Substitutions in a minibinder against a bacterial Smr domain-containing protein

The site on this bacterial Smr domain-containing protein posed a problem of mixed chemistry. Its loops and neighboring helix were rich in acidic side chains, interspersed with aromatic and aliphatic ones, so a binder had to cover nonpolar surface while accommodating the charges around it. All structures and outcomes here were computed, and none was tested by experiment.

Target sequence: MTEENFPPEDLPHRVPVEDSIDLHTFSPRDVVSVVEEYLEAAAEKGYTEVRLIHGKGKGVQRAAIRTVLSRHPLVAAFSDASPGEGGWGATQVVLRSRG

Starting design, a helical minibinder of 89 residues: NPDYDAEYARRLIAHYQANGADFSEREIRIALRIIRLSWIQLDQALLRAERAEERDPAQERELRELIQGLRDAIADAERRQRALRRASQ

A model of the two together, with the target as the first chain:
């Protein structure tokens, strides 16, 4: 086994992360890992609040997302977004401070 | 200037294809995190491109191809992770 070499030394190590993410195209199976990775990256960037956009539909994706949020150690609180921010088609998340 | 880094995604895919068979369990965890973040970035970029007032079919095709490459790498890395965990029990 050679030494660890991921990511390659000549690639940027940071991927930009915004304070909102549109999740409606992810399947319920995929959305769990996506939300977990996004929340960690958002907290590392220093965001204190983020918005997860999942859509209104039959609520299957919303339910999957909220199950993840209820157990995630970085999540302090979550609620429906305000009407101008997506209403119940989006979830506003308050992140615990990293320090 | 763009909201995503297509070259970074290409290099992640190529690096994983060339080296992934030799990754330890720790290296697979790191690879999965980084590749998933690039996948998320490109997915968001595709959504923006599809919503743009003037759409660019070549850009959308490139994003779809890269997203598929990242998804394939994730699936393969997850399979290798499961295999390594079974071997270590």
């Amino acid at each position: 086994m050679t030494e660890e070499n991921f990511p390659p030394e000549d690639l940027p190590h940071r991927v930009p992360v915004e304070d909102s993410i549109d999740l409606h195209t992810f399947s319920p199976r995929d959305v769990v890992s996506v939300v977990e990775e996004y929340l960690e990256a958002a907290a590392e960037k220093g965001y204190t609040e983020v918005r997860l956009i999942h859509g209104k539909g039959k609520g299957v994706q919303r339910a999957a997302i909220r199950t993840v949020l209820s157990r995630h150690p970085l999540v302090a609180a979550f609620s429906d977004a305000s009407p101008g921010e997506g209403g119940w088609g989006a979830t506003q998340v308050v992140l615990r401070s990293r320090g | 200037n763009p909201d995503y880094d297509a070259e970074y995604a290409r290099r992640l895919i190529a690096h994983y294809q060339a080296n992934g068979a030799d990754f330890s369990e720790r290296e697979i965890r790191i690879a999965l995190r980084i590749i998933r973040l690039s996948w998320i970035q490109l997915d968001q970029a595709l959504l923006r491109a599809e919503r743009a007032e003037e759409r660019d079919p070549a850009q959308e095709r490139e994003l779809r191809e890269l997203i598929q490459g990242l998804r394939d790498a994730i699936a393969d890395a997850e399979r290798r992770q499961r295999a390594l965990r079974r071997a270590s029990q």

The first candidate carried the binder substitution Glu27Arg, and predicted affinity rose over the start. The glutamate, on helix 2, had sat near the like charge of target Glu4, whereas the arginine lay against target Glu3. Relief of repulsion from this acidic loop was a plausible cause. This design became the current lead.

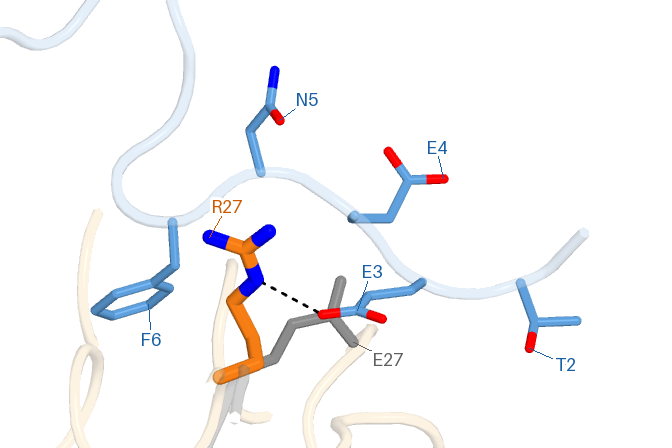
Glu27Arg is shown near target Glu3 and Glu4, with the old side chain gray, the new one orange and target residues blue. Throughout, dashed lines are the polar contacts of just the one model drawn; the text counts only contacts that most of the models share.

Asp22Tyr with Arg27Gln left computed binding about level, and the lead was kept. On helix 1, Asp22 had grazed target Glu3, and the tyrosine found no lasting partner. Gln27 only brushed target Asn5. Losing the acid at position 27 may therefore have mattered more than gaining a base, although the paired substitution blurred that comparison.

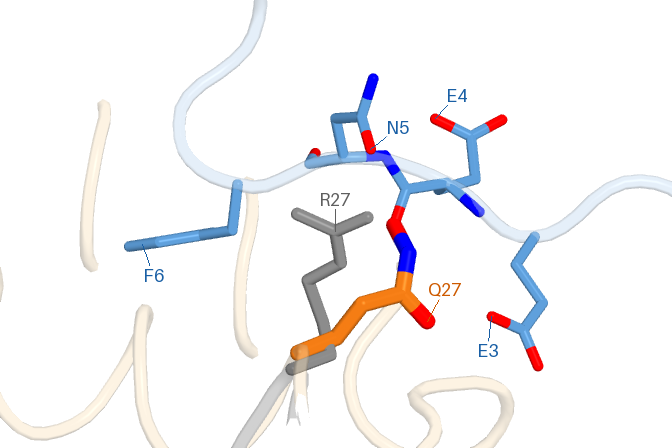
Arg27Gln is shown with target Glu3, Glu4, Asn5 and Phe6.

Phe23Met was disfavored by the calculation. In the loop between the binder's first two helices, the phenylalanine had rested against target Phe6, while methionine held no consistent contact. A flexible chain was probably a poor replacement for a rigid ring beside another aromatic group.

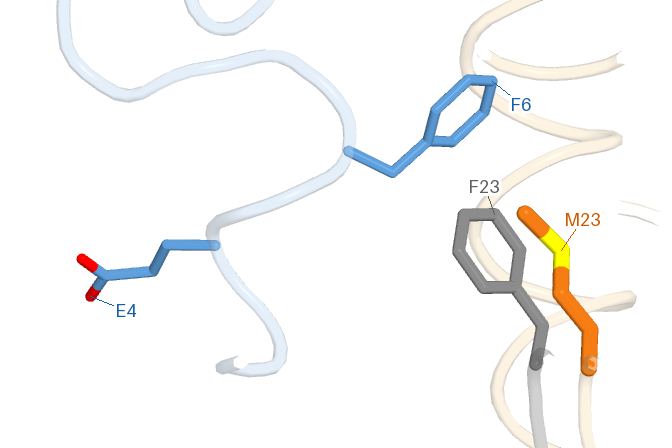
Phe23Met is shown beside target Glu4 and Phe6.

With Tyr8Ser and Leu37Ala together, predicted affinity fell sharply. Tyr8 on helix 1 had covered target Leu11, His13 and Val15, and Leu37 on helix 2 had met target Glu37 and Ala41. The candidate could not be placed reliably on the target. Both substitutions removed nonpolar bulk, but their effects could not be separated.

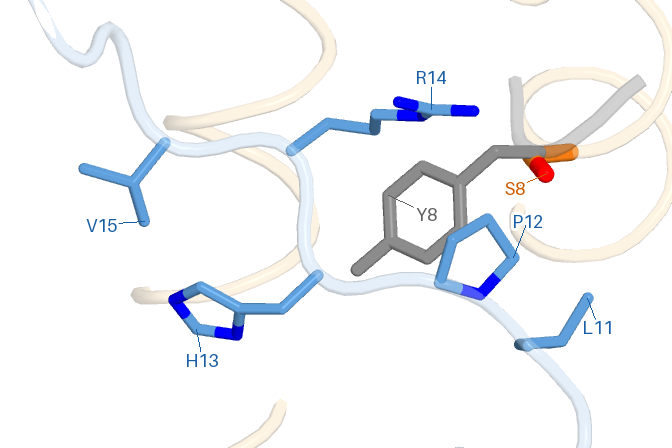
Tyr8Ser is shown with the target stretch from Leu11 to Val15.

Leu12Ile sent computed binding up and was carried forward. Both isomers touched target Phe6 from helix 1. Elsewhere, binder Tyr8 gained a hydrogen bond to the backbone of target Pro12, and binder His15 reached target Glu4. Branching closer to the backbone may have adjusted how the helix sat against the target loop.

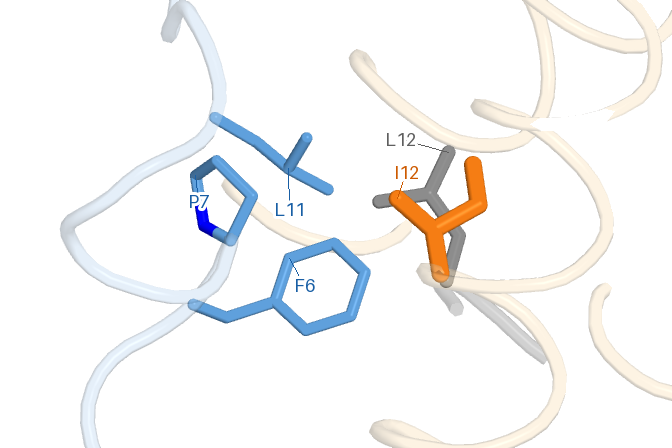
Leu12Ile is shown with target Phe6, Pro7 and Leu11.

A candidate combining Arg27Leu, Arg33Ala and Ile34Trp on helix 2 was far less likely to bind, by the model. In the lead, Arg27 formed a salt bridge with target Glu3, Arg33 paired with target Glu37 and Glu44, and Ile34 lay against target Phe6 and Pro7. No dependable complex emerged. Lost charge pairs, crowding by tryptophan, or both could have been responsible.

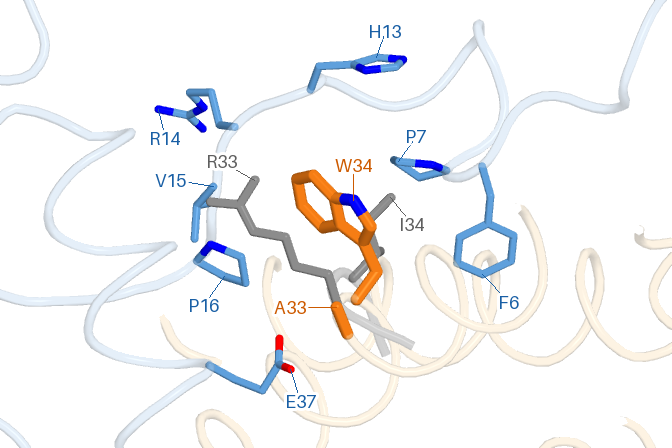
Ile34Trp and Arg33Ala are shown with target residues including Phe6, Pro7 and Glu37.

Ile30Glu was favored by the calculation and joined the lead. This helix 2 position only skimmed target Phe6 before and after, so its own contacts explained little. Binder Arg27 gained a hydrogen bond to the backbone of target Glu4, while binder Ile34 lost contact with target Pro7. The glutamate might have helped orient Arg27, one turn away.

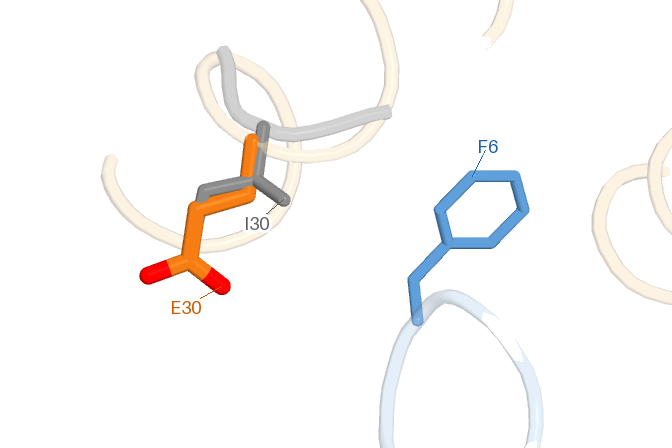
Ile30Glu is shown with target Phe6.

At the same position, Glu30Gly lowered predicted affinity. The marginal contact with target Phe6 disappeared, and binder Arg27 no longer lay along target Asn5 and Phe6. Glycine tends to destabilize helices and may have loosened this segment, so Glu30 stayed.

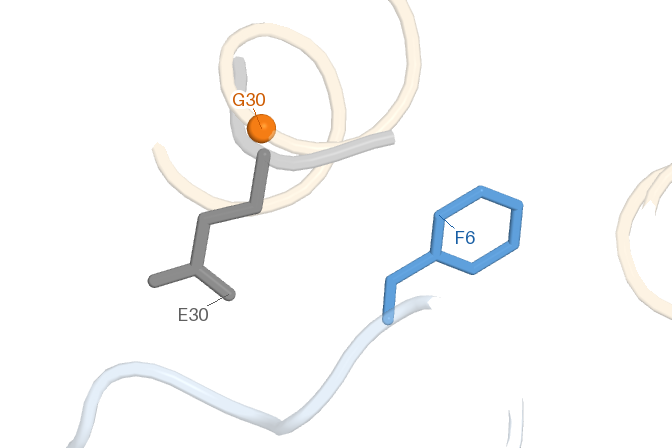
Glu30Gly is shown with target Phe6.

Computed binding went up with Ile35Phe and Arg36Tyr, and both entered the current lead. On helix 2, Phe35 kept the contact with target Phe6. Tyr36 gave up the arginine's salt bridge to target Glu37 but spread over target Val34 as well as Ser33 and Glu37. Binder Arg71 also lost its salt bridge to target Asp30. Aromatic packing may have outweighed these losses, though neither substitution was tested alone.

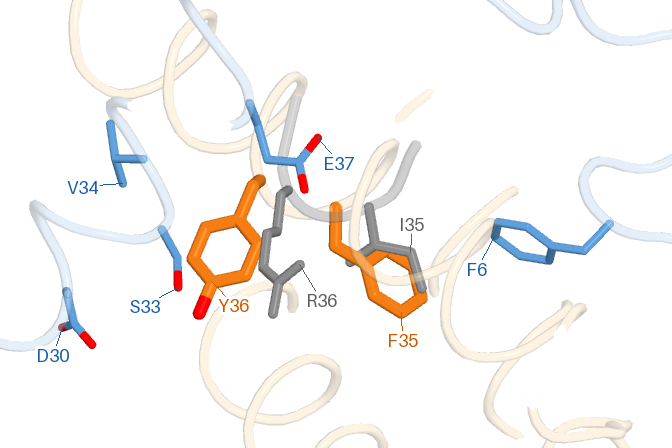
Arg36Tyr and Ile35Phe are shown with target Phe6, Asp30, Ser33, Val34 and Glu37.

Ile34Thr, Phe35Leu and Gln41Glu together were expected to help, and this candidate took over as lead. Thr34 still touched target Phe6 and Pro7, and Leu35 still met Phe6. Farther along helix 2, Glu41 exchanged the glutamine's contact with target Val15 for a salt bridge to target Arg14 and packing against Pro16. Binder Tyr16 also joined the group around target Phe6. The new charge pair offered a reasonable explanation, but the gain belonged to the whole set.

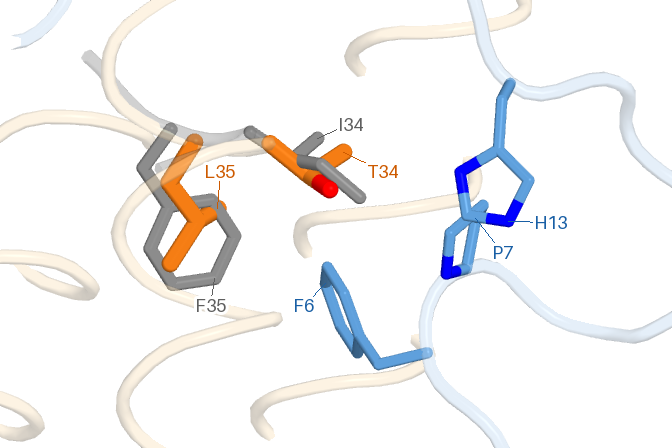
Ile34Thr and Phe35Leu are shown with target Phe6, Pro7 and His13.

Thr34Ser made no appreciable difference to predicted affinity, and threonine was retained. Lacking a methyl group, serine kept the contact with target Phe6 but not with Pro7. That proline contact appeared to be dispensable.

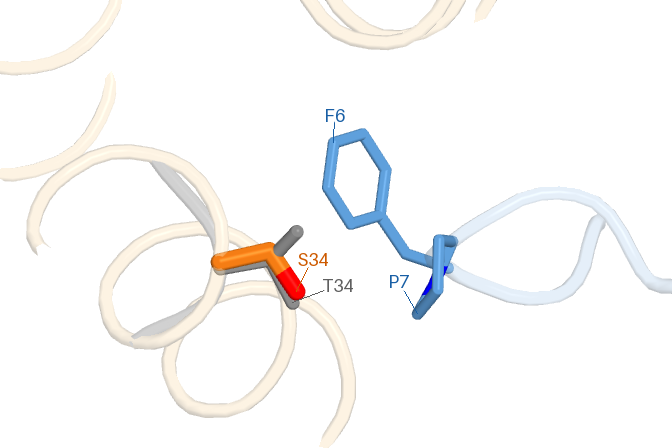
Thr34Ser is shown beside target Phe6 and Pro7.

Asp5Tyr was strongly disfavored by the calculation. The aspartate, in the loop before helix 1, had lightly touched target Arg14, while the tyrosine settled against target Val15. Binder Tyr8 lost its packing with target Pro12, and hydrogen bonds from the binder's Ser24 backbone to target Glu3 and from its Arg27 to target Asn5 vanished. Replacing a small acid near an arginine with a bulky ring may have displaced the target loop.

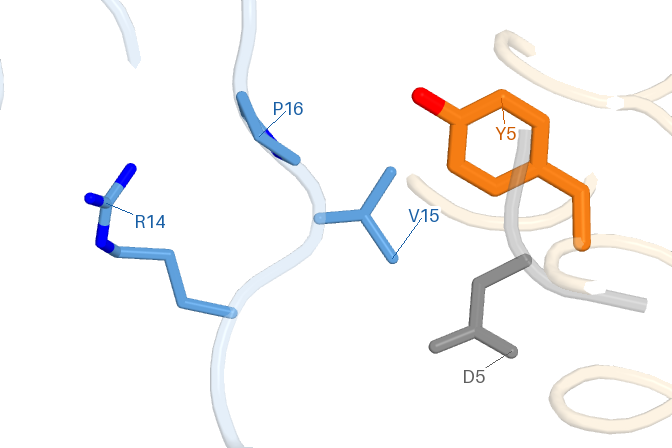
Asp5Tyr is shown with target Arg14, Val15 and Pro16.

For Ala31Ile, Arg33Tyr and Leu37Ala, all on helix 2, computed binding went down steeply. In the lead, Ala31 sat against target Phe6, Arg33 paired with target Glu44, and Leu37 covered target Ala41. The model found no convincing arrangement for this candidate, leaving crowding, lost charge and lost packing all as possible causes.

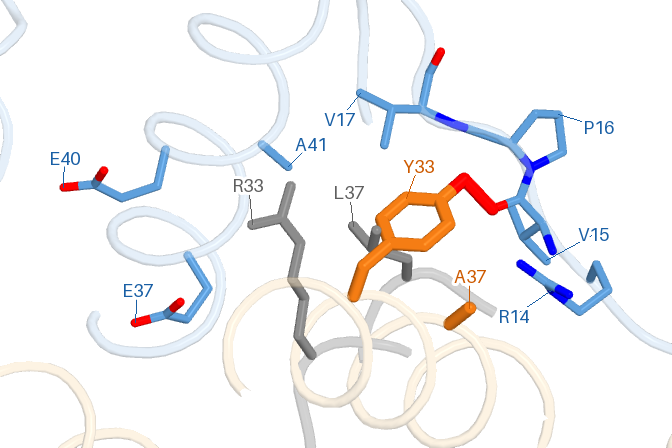
Arg33Tyr and Leu37Ala are shown with target residues including Glu37, Glu40 and Ala41.

The combination of Ser24His, Arg27Leu and Tyr36Val was expected to hurt. Ser24, in the binder's loop, had hydrogen-bonded to target Glu3, which histidine did not engage. Leu27 preserved the packing along target Glu3, Asn5 and Phe6 but could not supply the arginine's salt bridge or hydrogen bonds. Val36 reached target Glu37 while losing Ser33 and Val34. Both polar anchoring and surface coverage were reduced, and either could have accounted for the decline.

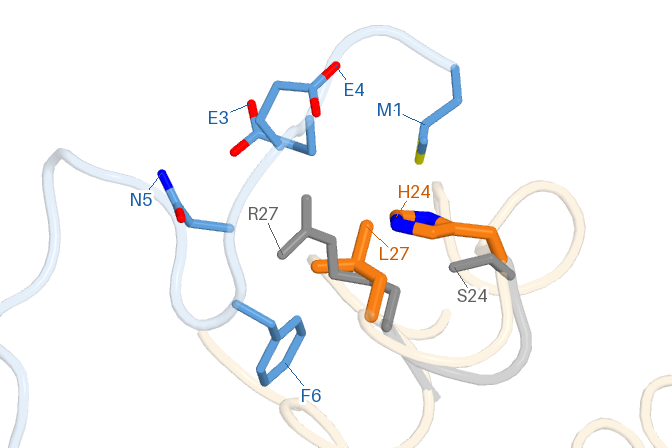
Arg27Leu and Ser24His are shown with target Met1, Glu3, Glu4, Asn5 and Phe6.

Arg33Phe with Glu41Asp made the design much less likely to bind, by the model, and its position on the target was uncertain. The original side chains had formed salt bridges with target Glu44 and Arg14, respectively. Phenylalanine could not make the former, and the shorter aspartate may have fallen short of the latter.

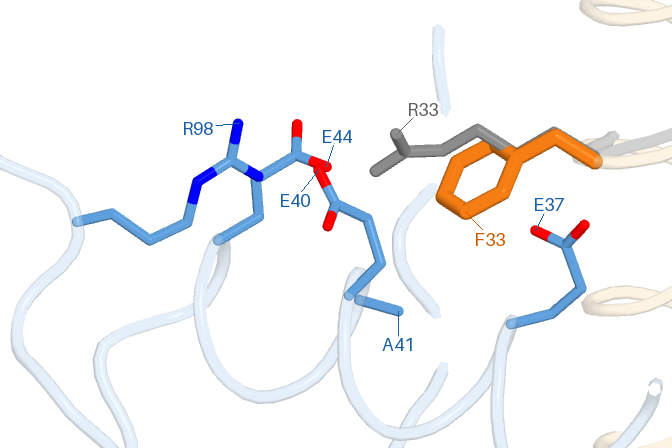
Arg33Phe is shown overlaid on the lead's pose, with target Glu37, Glu40, Ala41, Glu44 and Arg98.

Glu30Asp, Arg33Lys and Leu47Phe produced a large fall in predicted affinity. Asp30 still grazed target Phe6, and Lys33 kept the salt bridge to target Glu44. Phe47, farther down helix 2, retained target Thr25 but lost the leucine's contacts with target Asp22 and His24. Binder Arg51 lost its salt bridge to that aspartate, and binder Ile40 parted from target Tyr38. This pattern suggested a poor fit for the ring, although no candidate isolated it.

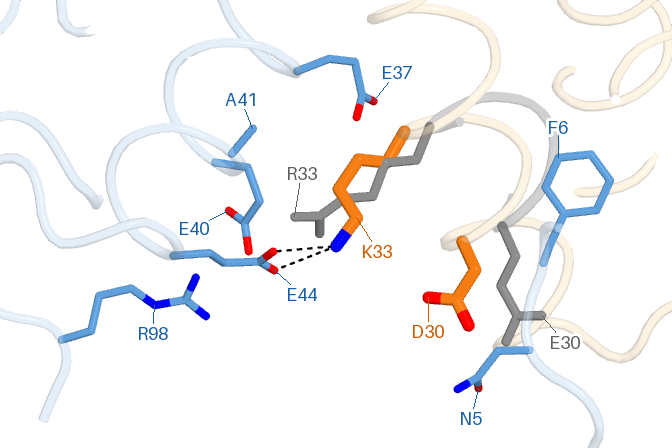
Arg33Lys and Glu30Asp are shown with target residues including Phe6, Glu37 and Glu44.

The best design of the series carried Leu12Ile, Glu27Arg, Ile30Glu, Ile34Thr, Ile35Leu, Arg36Tyr and Gln41Glu. Its predicted binding ranked far above that of the start, and its interface was modelled with confidence.

Final sequence: NPDYDAEYARRIIAHYQANGADFSERRIREALRTLYLSWIELDQALLRAERAEERDPAQERELRELIQGLRDAIADAERRQRALRRASQ

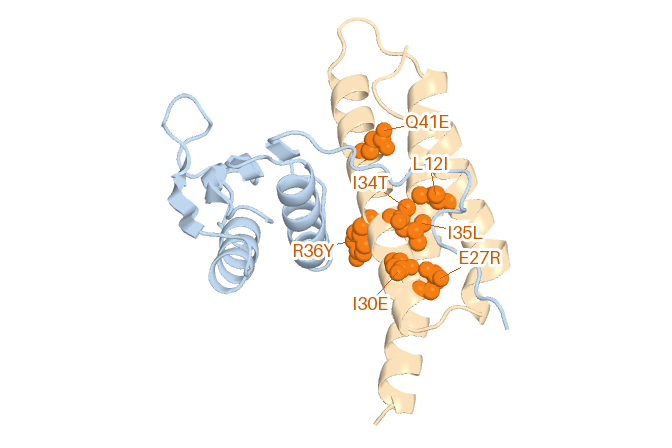
The whole final complex is shown with the target pale blue, the binder pale orange and side chains that differ from the start as orange spheres.

Overall, the predictions favored a largely nonpolar enclosure for target Phe6, built from binder Ile12, His15, Tyr16, Phe23, Ala31, Thr34 and Leu35. Isoleucine was preferred to leucine at 12 and an aromatic ring to methionine at 23, while either small hydroxyl side chain served at 34. Binder Tyr8 covered the adjoining target loop. Along helix 2, the aromatic and aliphatic Tyr36, Leu37, Trp39, Ile40 and Leu47 lay over the target's helix and the segment before it.

Around this packing, the predictions favored complementary charges: binder Arg11, Arg27, Arg33 and Arg51 opposite target Asp10, Glu3, Glu44 and Asp22, and binder Glu41 opposite target Arg14. The preferred binder also had a hydrogen-bonding serine at 24 and glutamate at 30. The calculations argued against an acid at 27, glycine at 30 and tyrosine at 5. On the evidence of combined substitutions only, they also discouraged shrinking binder Tyr8, Tyr36 or Leu37, replacing Arg33, shortening Glu41, or adding bulk at 31, 34 or 47.